Antibody variants against a Burkholderiales helix-turn-helix protein

The antibody Fv covers a largely polar surface on a helix-turn-helix type 11 domain-containing protein from Burkholderiales. The site centres on a helix near the amino terminus, the loop after it and the end of a second helix.

Target sequence: MSMPAHDRLLAILSRNHIGLANAISGDALAKQMGCGARTIRALVLKLRENAVAVCGRPETGYYIANTAEEVDATCKLLETHGLHQLAVAARLRKTTLPELLGQLHLNT

Starting Fv: VH: QVQLVQSGAEVKKPGASVKVSCKGSGYTFTNSNIHWVRQAPGQRLEWIGEIIVRVRLKYYNQKFKGRVTLTVDISASTAYMELSSLRSEDTAVYYCARTLNTPDSDGILDVWGQGTLVTVSS VL: DVVMTQSPLSLPVTPGEPASISCRSSQSLTDGLGNSYLNWYLQKPGQSPQLLIYGASNRASGVPDRFSGSGSGTDFTLKISRVEAEDVGVYYCMQLPVTEATFGQGTKVEIK

Modelled complex:
Amino acid sequence: MSMPAHDRLLAILSRNHIGLANAISGDALAKQMGCGARTIRALVLKLRENAVAVCGRPETGYYIANTAEEVDATCKLLETHGLHQLAVAARLRKTTLPELLGQLHLNT
Amino acid sequence: QVQLVQSGAEVKKPGASVKVSCKGSGYTFTNSNIHWVRQAPGQRLEWIGEIIVRVRLKYYNQKFKGRVTLTVDISASTAYMELSSLRSEDTAVYYCARTLNTPDSDGILDVWGQGTLVTVSS
Amino acid sequence: DVVMTQSPLSLPVTPGEPASISCRSSQSLTDGLGNSYLNWYLQKPGQSPQLLIYGASNRASGVPDRFSGSGSGTDFTLKISRVEAEDVGVYYCMQLPVTEATFGQGTKVEIK
Repeated sequence: MSMPAHDRLLAILSRNHIGLANAISGDALAKQMGCGARTIRALVLKLRENAVAVCGRPETGYYIANTAEEVDATCKLLETHGLHQLAVAARLRKTTLPELLGQLHLNT
Repeated sequence: QVQLVQSGAEVKKPGASVKVSCKGSGYTFTNSNIHWVRQAPGQRLEWIGEIIVRVRLKYYNQKFKGRVTLTVDISASTAYMELSSLRSEDTAVYYCARTLNTPDSDGILDVWGQGTLVTVSS
Repeated sequence: DVVMTQSPLSLPVTPGEPASISCRSSQSLTDGLGNSYLNWYLQKPGQSPQLLIYGASNRASGVPDRFSGSGSGTDFTLKISRVEAEDVGVYYCMQLPVTEATFGQGTKVEIK
């Protein structure tokens, strides 16, 4: 039974790339895994969705969090990005972000 | 000095379980990943699995999936391998070995334990 | 999933004679960066395995320079330029790229 690609990425990162000093670039990961850099970005997103603390960026390198500060920084990046995406969605719906967040809450 | 010291030999009956320990010393235990390898009499080395100590992620040889459990006690610098539902074919010497978890150490088992003989007989 | 095949399985050698051991994998062990995930281990009689060569060609600390490794892709070779009595034992190749680790069958080197 073959391992899913995001689990293969997790194995690579968890074995040798814990902490900022051990970061590996998206391009190097792509070459190691035999896929494209866009695929690596998608797999990193998948790991983050599964609550794996994959830190860093494609150009500066990815690693598994070694400290609470690294986790917090990664979470902050994700929070900012999510609010940005919701703001874009609000604009497409011709509404404001606070109004959209209120509408989503009303459906709970 | 860096070393891995394993628990002593075990004699078990079929159907029982065994838990082998592997204590690391002379280095920071959380900077390593612990592999388990066995060798039945006259047979090749056979990889059982790996535990990434810092995050406790585990990777298993599919042959042993469901029968092997890898754990660590970080405060004791000790890794454990438990093999359940033992059969006579599980009679082997069981080794632990470490790999440092830096990029240039990938897959390199640079320190090995002394081995633990597990005998499964009726 | 990755099959590792060693040859020969038994290698009797006269002291001072060279020895060569082949390891072939069913899949490439060399990634797009040129790294080869192939290591060689020696298990001397009554001992635990010890690392000889990592990354196909790099000698581990304390390993004499009479040992050398080469190869890439699916074909790898360990050479001993002049076998000494202390070199007897079983030599294993091993892979661990991204899937389960696998050892070769072992090559037993004996002095005649």

Every structure and outcome here reflects a computed view of the interface, not a laboratory measurement. Residues are numbered sequentially along each chain, not by an antibody scheme. Each round makes one or more swaps in the incumbent, the best design so far, and is judged against it.

Round 1 makes light-chain Gly32→Asp + Pro97→Leu. The glycine forms a backbone-to-backbone hydrogen bond with target Lys31, and the proline only grazes target Arg15. The variant is predicted to bind far more loosely and is dropped. It has no reliable pose, and neither swap can be blamed alone.

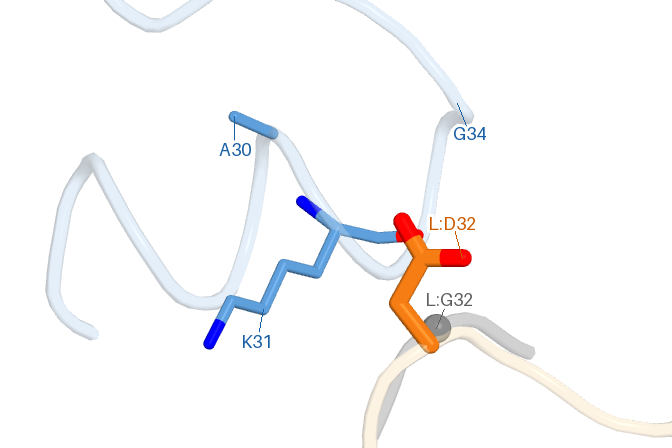
Light-chain Gly32→Asp is overlaid on the earlier pose near target Ala30, Lys31 and Gly34, with the old residue gray, the new orange and the target's blue. Here and below, any dashes link polar atoms that lie close in one sampled model; the text counts only contacts that most of the models share.

Round 2 tries light-chain Leu33→Ile, where the leucine rests against target Ala28 and Lys31. The swap is expected to hinder binding severely, and the starting design stays. No dependable complex emerges. Since the two residues are isomers, shape probably matters here beyond hydrophobicity.

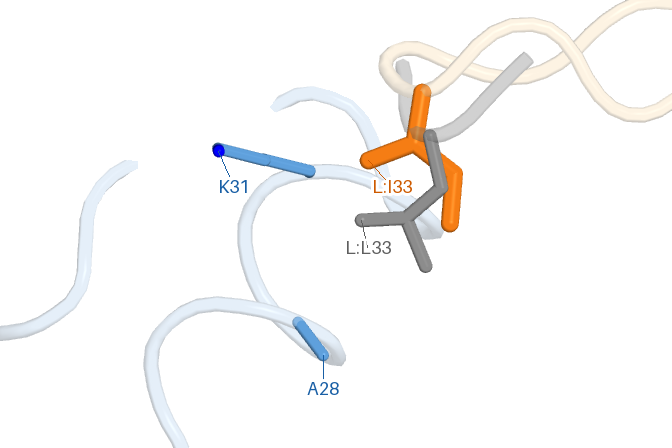
Light-chain Leu33→Ile is shown with target Ala28 and Lys31.

Round 3 makes heavy-chain Val55→Ser at a contact with target Ile18. The modelled interaction is greatly undermined, and the swap is discarded. The pose becomes uncertain, plausibly because a small hydroxyl side chain covers the nonpolar isoleucine poorly.

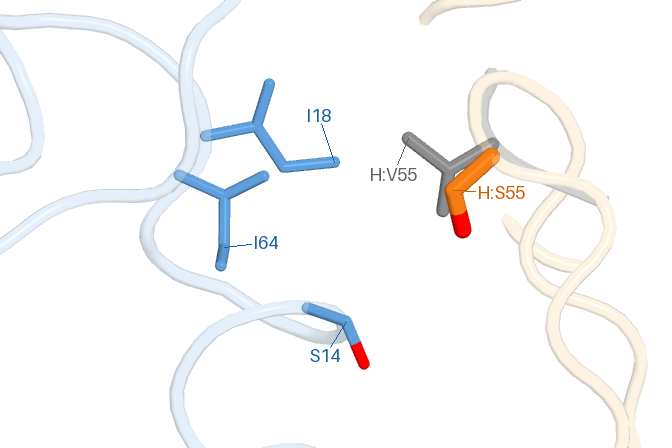
Heavy-chain Val55→Ser is shown with target Ser14, Ile18 and Ile64.

Round 4 tests heavy-chain Asn33→Thr, replacing a residue that hydrogen-bonds to the backbone of target Arg15. Predicted binding is looser than the incumbent's, so asparagine stays. The variant cannot be placed with confidence, and threonine may be too short to make that bond.

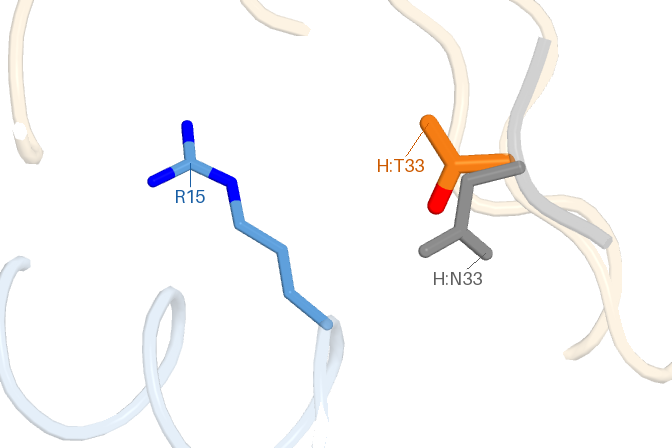
Heavy-chain Asn33→Thr appears beside target Arg15.

Round 5 makes heavy-chain Thr102→Ser, where the threonine's backbone hydrogen-bonds to target Asn16. The variant is predicted to bind more tightly and becomes the incumbent. The backbone bond persists, while heavy-chain Asn101 now bonds to the backbones of target Ser14 and Arg15 and lies against the arginine. Heavy-chain Asp106 leaves target Asn16. Removing threonine's branch may let the loop settle differently.

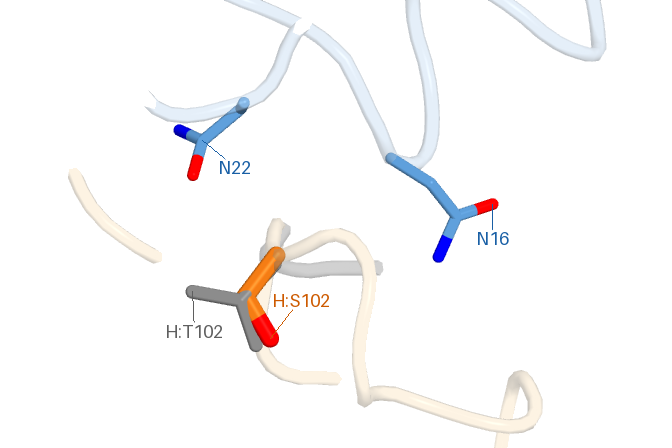
Heavy-chain Thr102→Ser is shown with target Asn16 and Asn22.

Round 6 tries light-chain Pro97→Trp. In this incumbent, the proline's backbone hydrogen-bonds to target Arg15. The swap is computed to hinder binding greatly and is rejected. No trustworthy pose results, perhaps because the bulky indole does not fit.

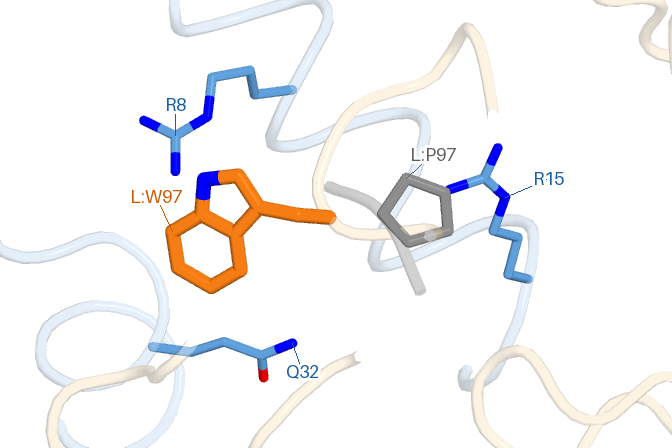
Light-chain Pro97→Trp is shown with target Arg8, Arg15 and Gln32.

Round 7 makes heavy-chain Ile52→Ala, shortening a side chain that lies against target Ser14 and Arg15. The predicted interaction is badly undermined, so isoleucine remains. The binder has no settled placement, and alanine probably leaves a gap against the helix.

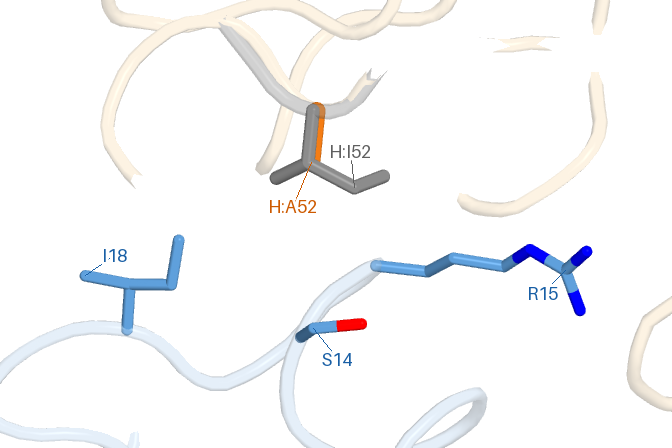
Heavy-chain Ile52→Ala is overlaid on the earlier pose near target Ser14, Arg15 and Ile18.

Round 8 combines heavy-chain Pro103→Tyr + light-chain Leu33→Ser. The proline touches target His17 and Asn22, and the leucine touches target Lys31. Binding is expected to be far looser, and the incumbent stands. The pose is unresolved. Round 2 suggests that losing the leucine could suffice, leaving the tyrosine's effect unknown.

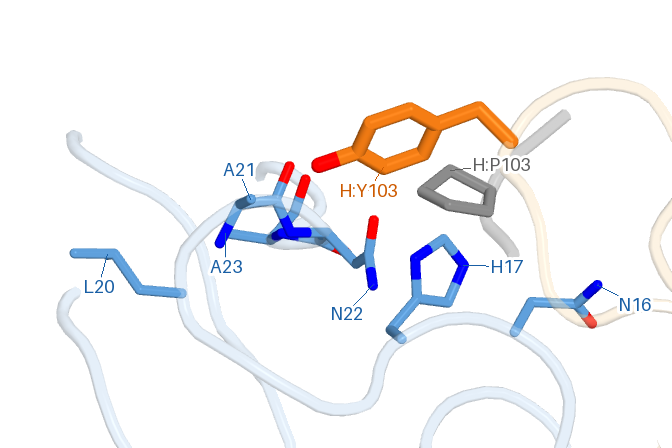
Heavy-chain Pro103→Tyr is overlaid on the earlier pose near target Asn16, His17 and Asn22.

Round 9 combines heavy-chain Ser102→Asn + light-chain Pro97→Phe. The old residues hydrogen-bond through their backbones to target Asn16 and Arg15, respectively. The variant is predicted to bind more tightly, and both swaps carry forward. The asparagine keeps its backbone bond, while the phenylalanine lies against target Arg8 and bonds to it through the backbone. Light-chain Thr99 gains contact with target Ala11, although hydrogen bonds from heavy-chain Arg54 to target Asn66 and from light-chain Val98 to target Arg15 disappear. A single ring may suit the arginine where tryptophan is too large, but neither swap is tested alone.

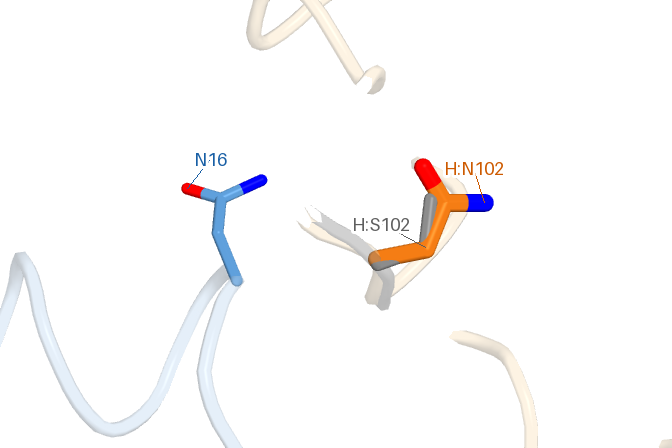
Heavy-chain Ser102→Asn appears beside target Asn16.

Round 10 makes light-chain Gln27→Tyr at a position with no consistent target contact. The swap is computed to help binding and joins the incumbent. Tyrosine rests on target Ser2 and Met3, suggesting that its broad ring gives the amino terminus a surface to lie on. Heavy-chain Arg54, Val55 and Tyr59 gain contact with target Asn66, Ile64 and Leu10, respectively. Meanwhile, target Arg15 loses its hydrogen bond with heavy-chain Asn33 and its packing with heavy-chain Glu50 and Ile52.

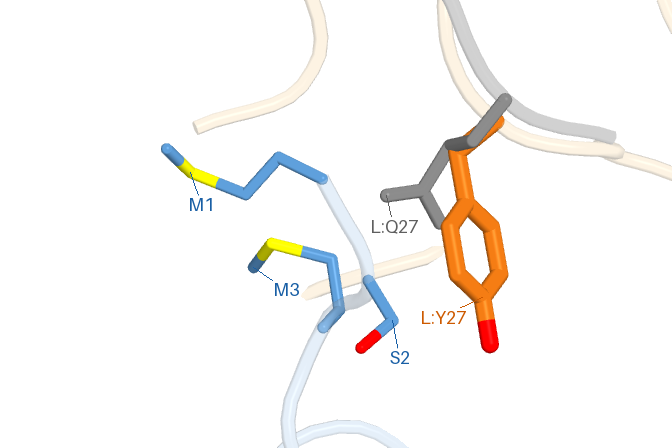
Light-chain Gln27→Tyr is shown with target Met1, Ser2 and Met3, the old binder overlaid on the new pose.

Round 11 tries light-chain Thr99→Arg. The threonine touches target Asp7, Leu10 and Ala11, bonding through its hydroxyl to target Asp7 and through its backbone to target Asp7 and Arg15. The modelled interaction is undermined, so threonine stays. Arginine keeps the backbone bonds and forms a salt bridge with the aspartate, but loses the hydroxyl bond and the alanine contact. The charge pair apparently does not repay the loss of a compact fit.

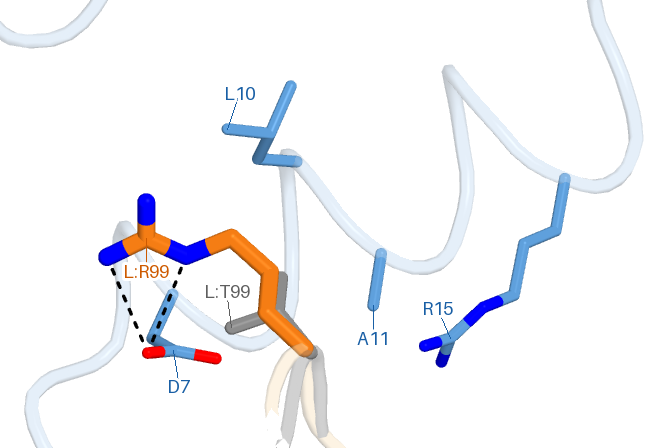
Light-chain Thr99→Arg is shown with target Asp7, Leu10, Ala11 and Arg15.

Round 12 makes heavy-chain Ile52→Tyr + Tyr59→Leu. The isoleucine touches target Ser14, while the original tyrosine hydrogen-bonds to that serine and leans on target Leu10. Predicted binding is far looser, and both swaps are dropped. Without a credible pose, crowding from the new ring and loss of the hydrogen bond both remain possible causes.

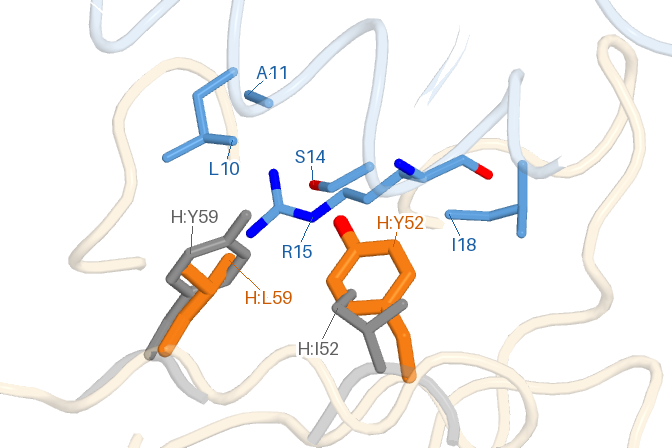
Heavy-chain Ile52→Tyr + Tyr59→Leu is overlaid on the earlier pose near target Leu10, Ser14 and Arg15.

Round 13 tests heavy-chain Asn102→Lys at the backbone contact with target Asn16. The variant is predicted to bind much like the incumbent, which is retained. The bond survives, and heavy-chain Asn101 adds one to the backbone of target Asn16. A contact made through the backbone probably explains the tolerance.

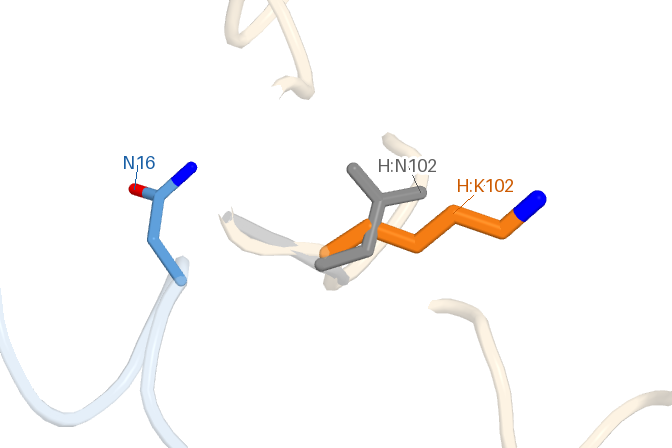
Heavy-chain Asn102→Lys appears beside target Asn16.

Round 14 makes light-chain Tyr27→Phe, where the tyrosine covers target Ser2 and Met3. The swap is expected to be roughly neutral for binding, and tyrosine stays. Phenylalanine keeps both contacts and reaches target Met1, while light-chain Asp31 forms a salt bridge with target Arg8 and light-chain Phe97 meets target Met3. The ring therefore seems to matter more than the hydroxyl.

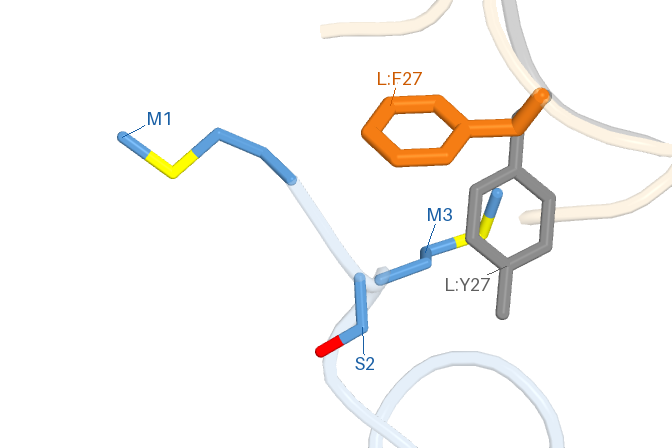
Light-chain Tyr27→Phe is shown with target Met1, Ser2 and Met3.

Round 15 combines light-chain Leu33→Asp + Val98→Leu. The original leucine lies against target Lys31 and Gln32; the valine touches target Met3 and bonds through its backbone to target Arg15. The computed interaction is greatly undermined, and the pair is rejected. Aspartate forms a salt bridge with the lysine but leaves the glutamine, while the new leucine keeps valine's contacts and adds target Arg8. Heavy-chain contacts also shift, with losses at target Leu10, Asn16 and Ile64 and some gains. Given round 2, losing light-chain Leu33 is the likelier cause, though this pair cannot prove it.

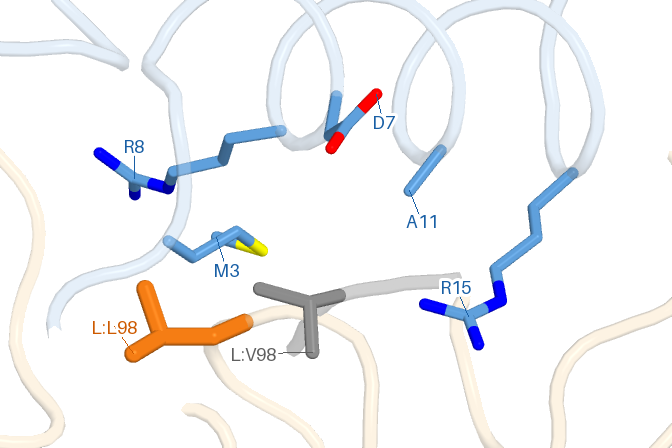
Light-chain Val98→Leu is shown with target Met3, Arg8 and Arg15.

Round 16 combines heavy-chain Ser105→Arg + light-chain Phe97→Met. The serine's backbone bonds to target Asn16, and the phenylalanine meets target Arg8 through packing and a backbone bond. Binding is predicted to be looser, so the incumbent stands. The new arginine only brushes target Asn16, whereas methionine keeps the phenylalanine's contacts and adds target Met3. The lost hydrogen bond, the lost ring or both may be responsible.

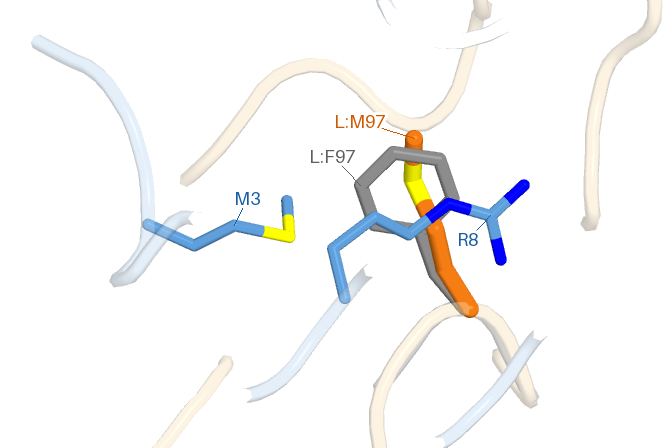
Light-chain Phe97→Met is shown with target Met3 and Arg8.

The best design is the variant from round 10, which differs from the start by heavy-chain Thr102→Asn + light-chain Gln27→Tyr + light-chain Pro97→Phe. It is predicted to bind far better than the starting Fv, and its interface is modelled with confidence.

Final Fv: VH: QVQLVQSGAEVKKPGASVKVSCKGSGYTFTNSNIHWVRQAPGQRLEWIGEIIVRVRLKYYNQKFKGRVTLTVDISASTAYMELSSLRSEDTAVYYCARTLNNPDSDGILDVWGQGTLVTVSS VL: DVVMTQSPLSLPVTPGEPASISCRSSYSLTDGLGNSYLNWYLQKPGQSPQLLIYGASNRASGVPDRFSGSGSGTDFTLKISRVEAEDVGVYYCMQLFVTEATFGQGTKVEIK

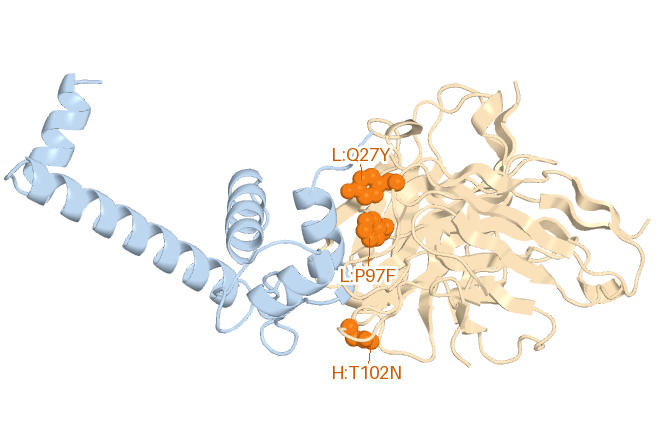
The whole final complex shows the target in pale blue and the binder in pale orange, with side chains that differ from the start as orange spheres.

In the heavy chain, the predictions favor aliphatic side chains at Ile52 and Val55, against target Ser14, Ile18 and Ile64. Position 102 meets target Asn16 through its backbone and accepts serine, asparagine or lysine, all lacking threonine's branch next to the backbone. The best design also keeps heavy-chain Tyr59, Pro103 and Ser105, changed only in paired swaps, and the untested salt bridge from heavy-chain Glu50 to target Arg15.

In the light chain, the predictions favor an aromatic ring at position 27 over the target's amino terminus, leucine at 33 against target Lys31 and Gln32, and a compact threonine at 99 beside target Asp7. Paired swaps give more tentative support to phenylalanine at light-chain 97 against target Arg8. The predictions disfavor shrinking heavy-chain Ile52 or Val55, threonine in place of heavy-chain Asn33, tryptophan at light-chain 97, and trading a close-fitting side chain for a new salt bridge.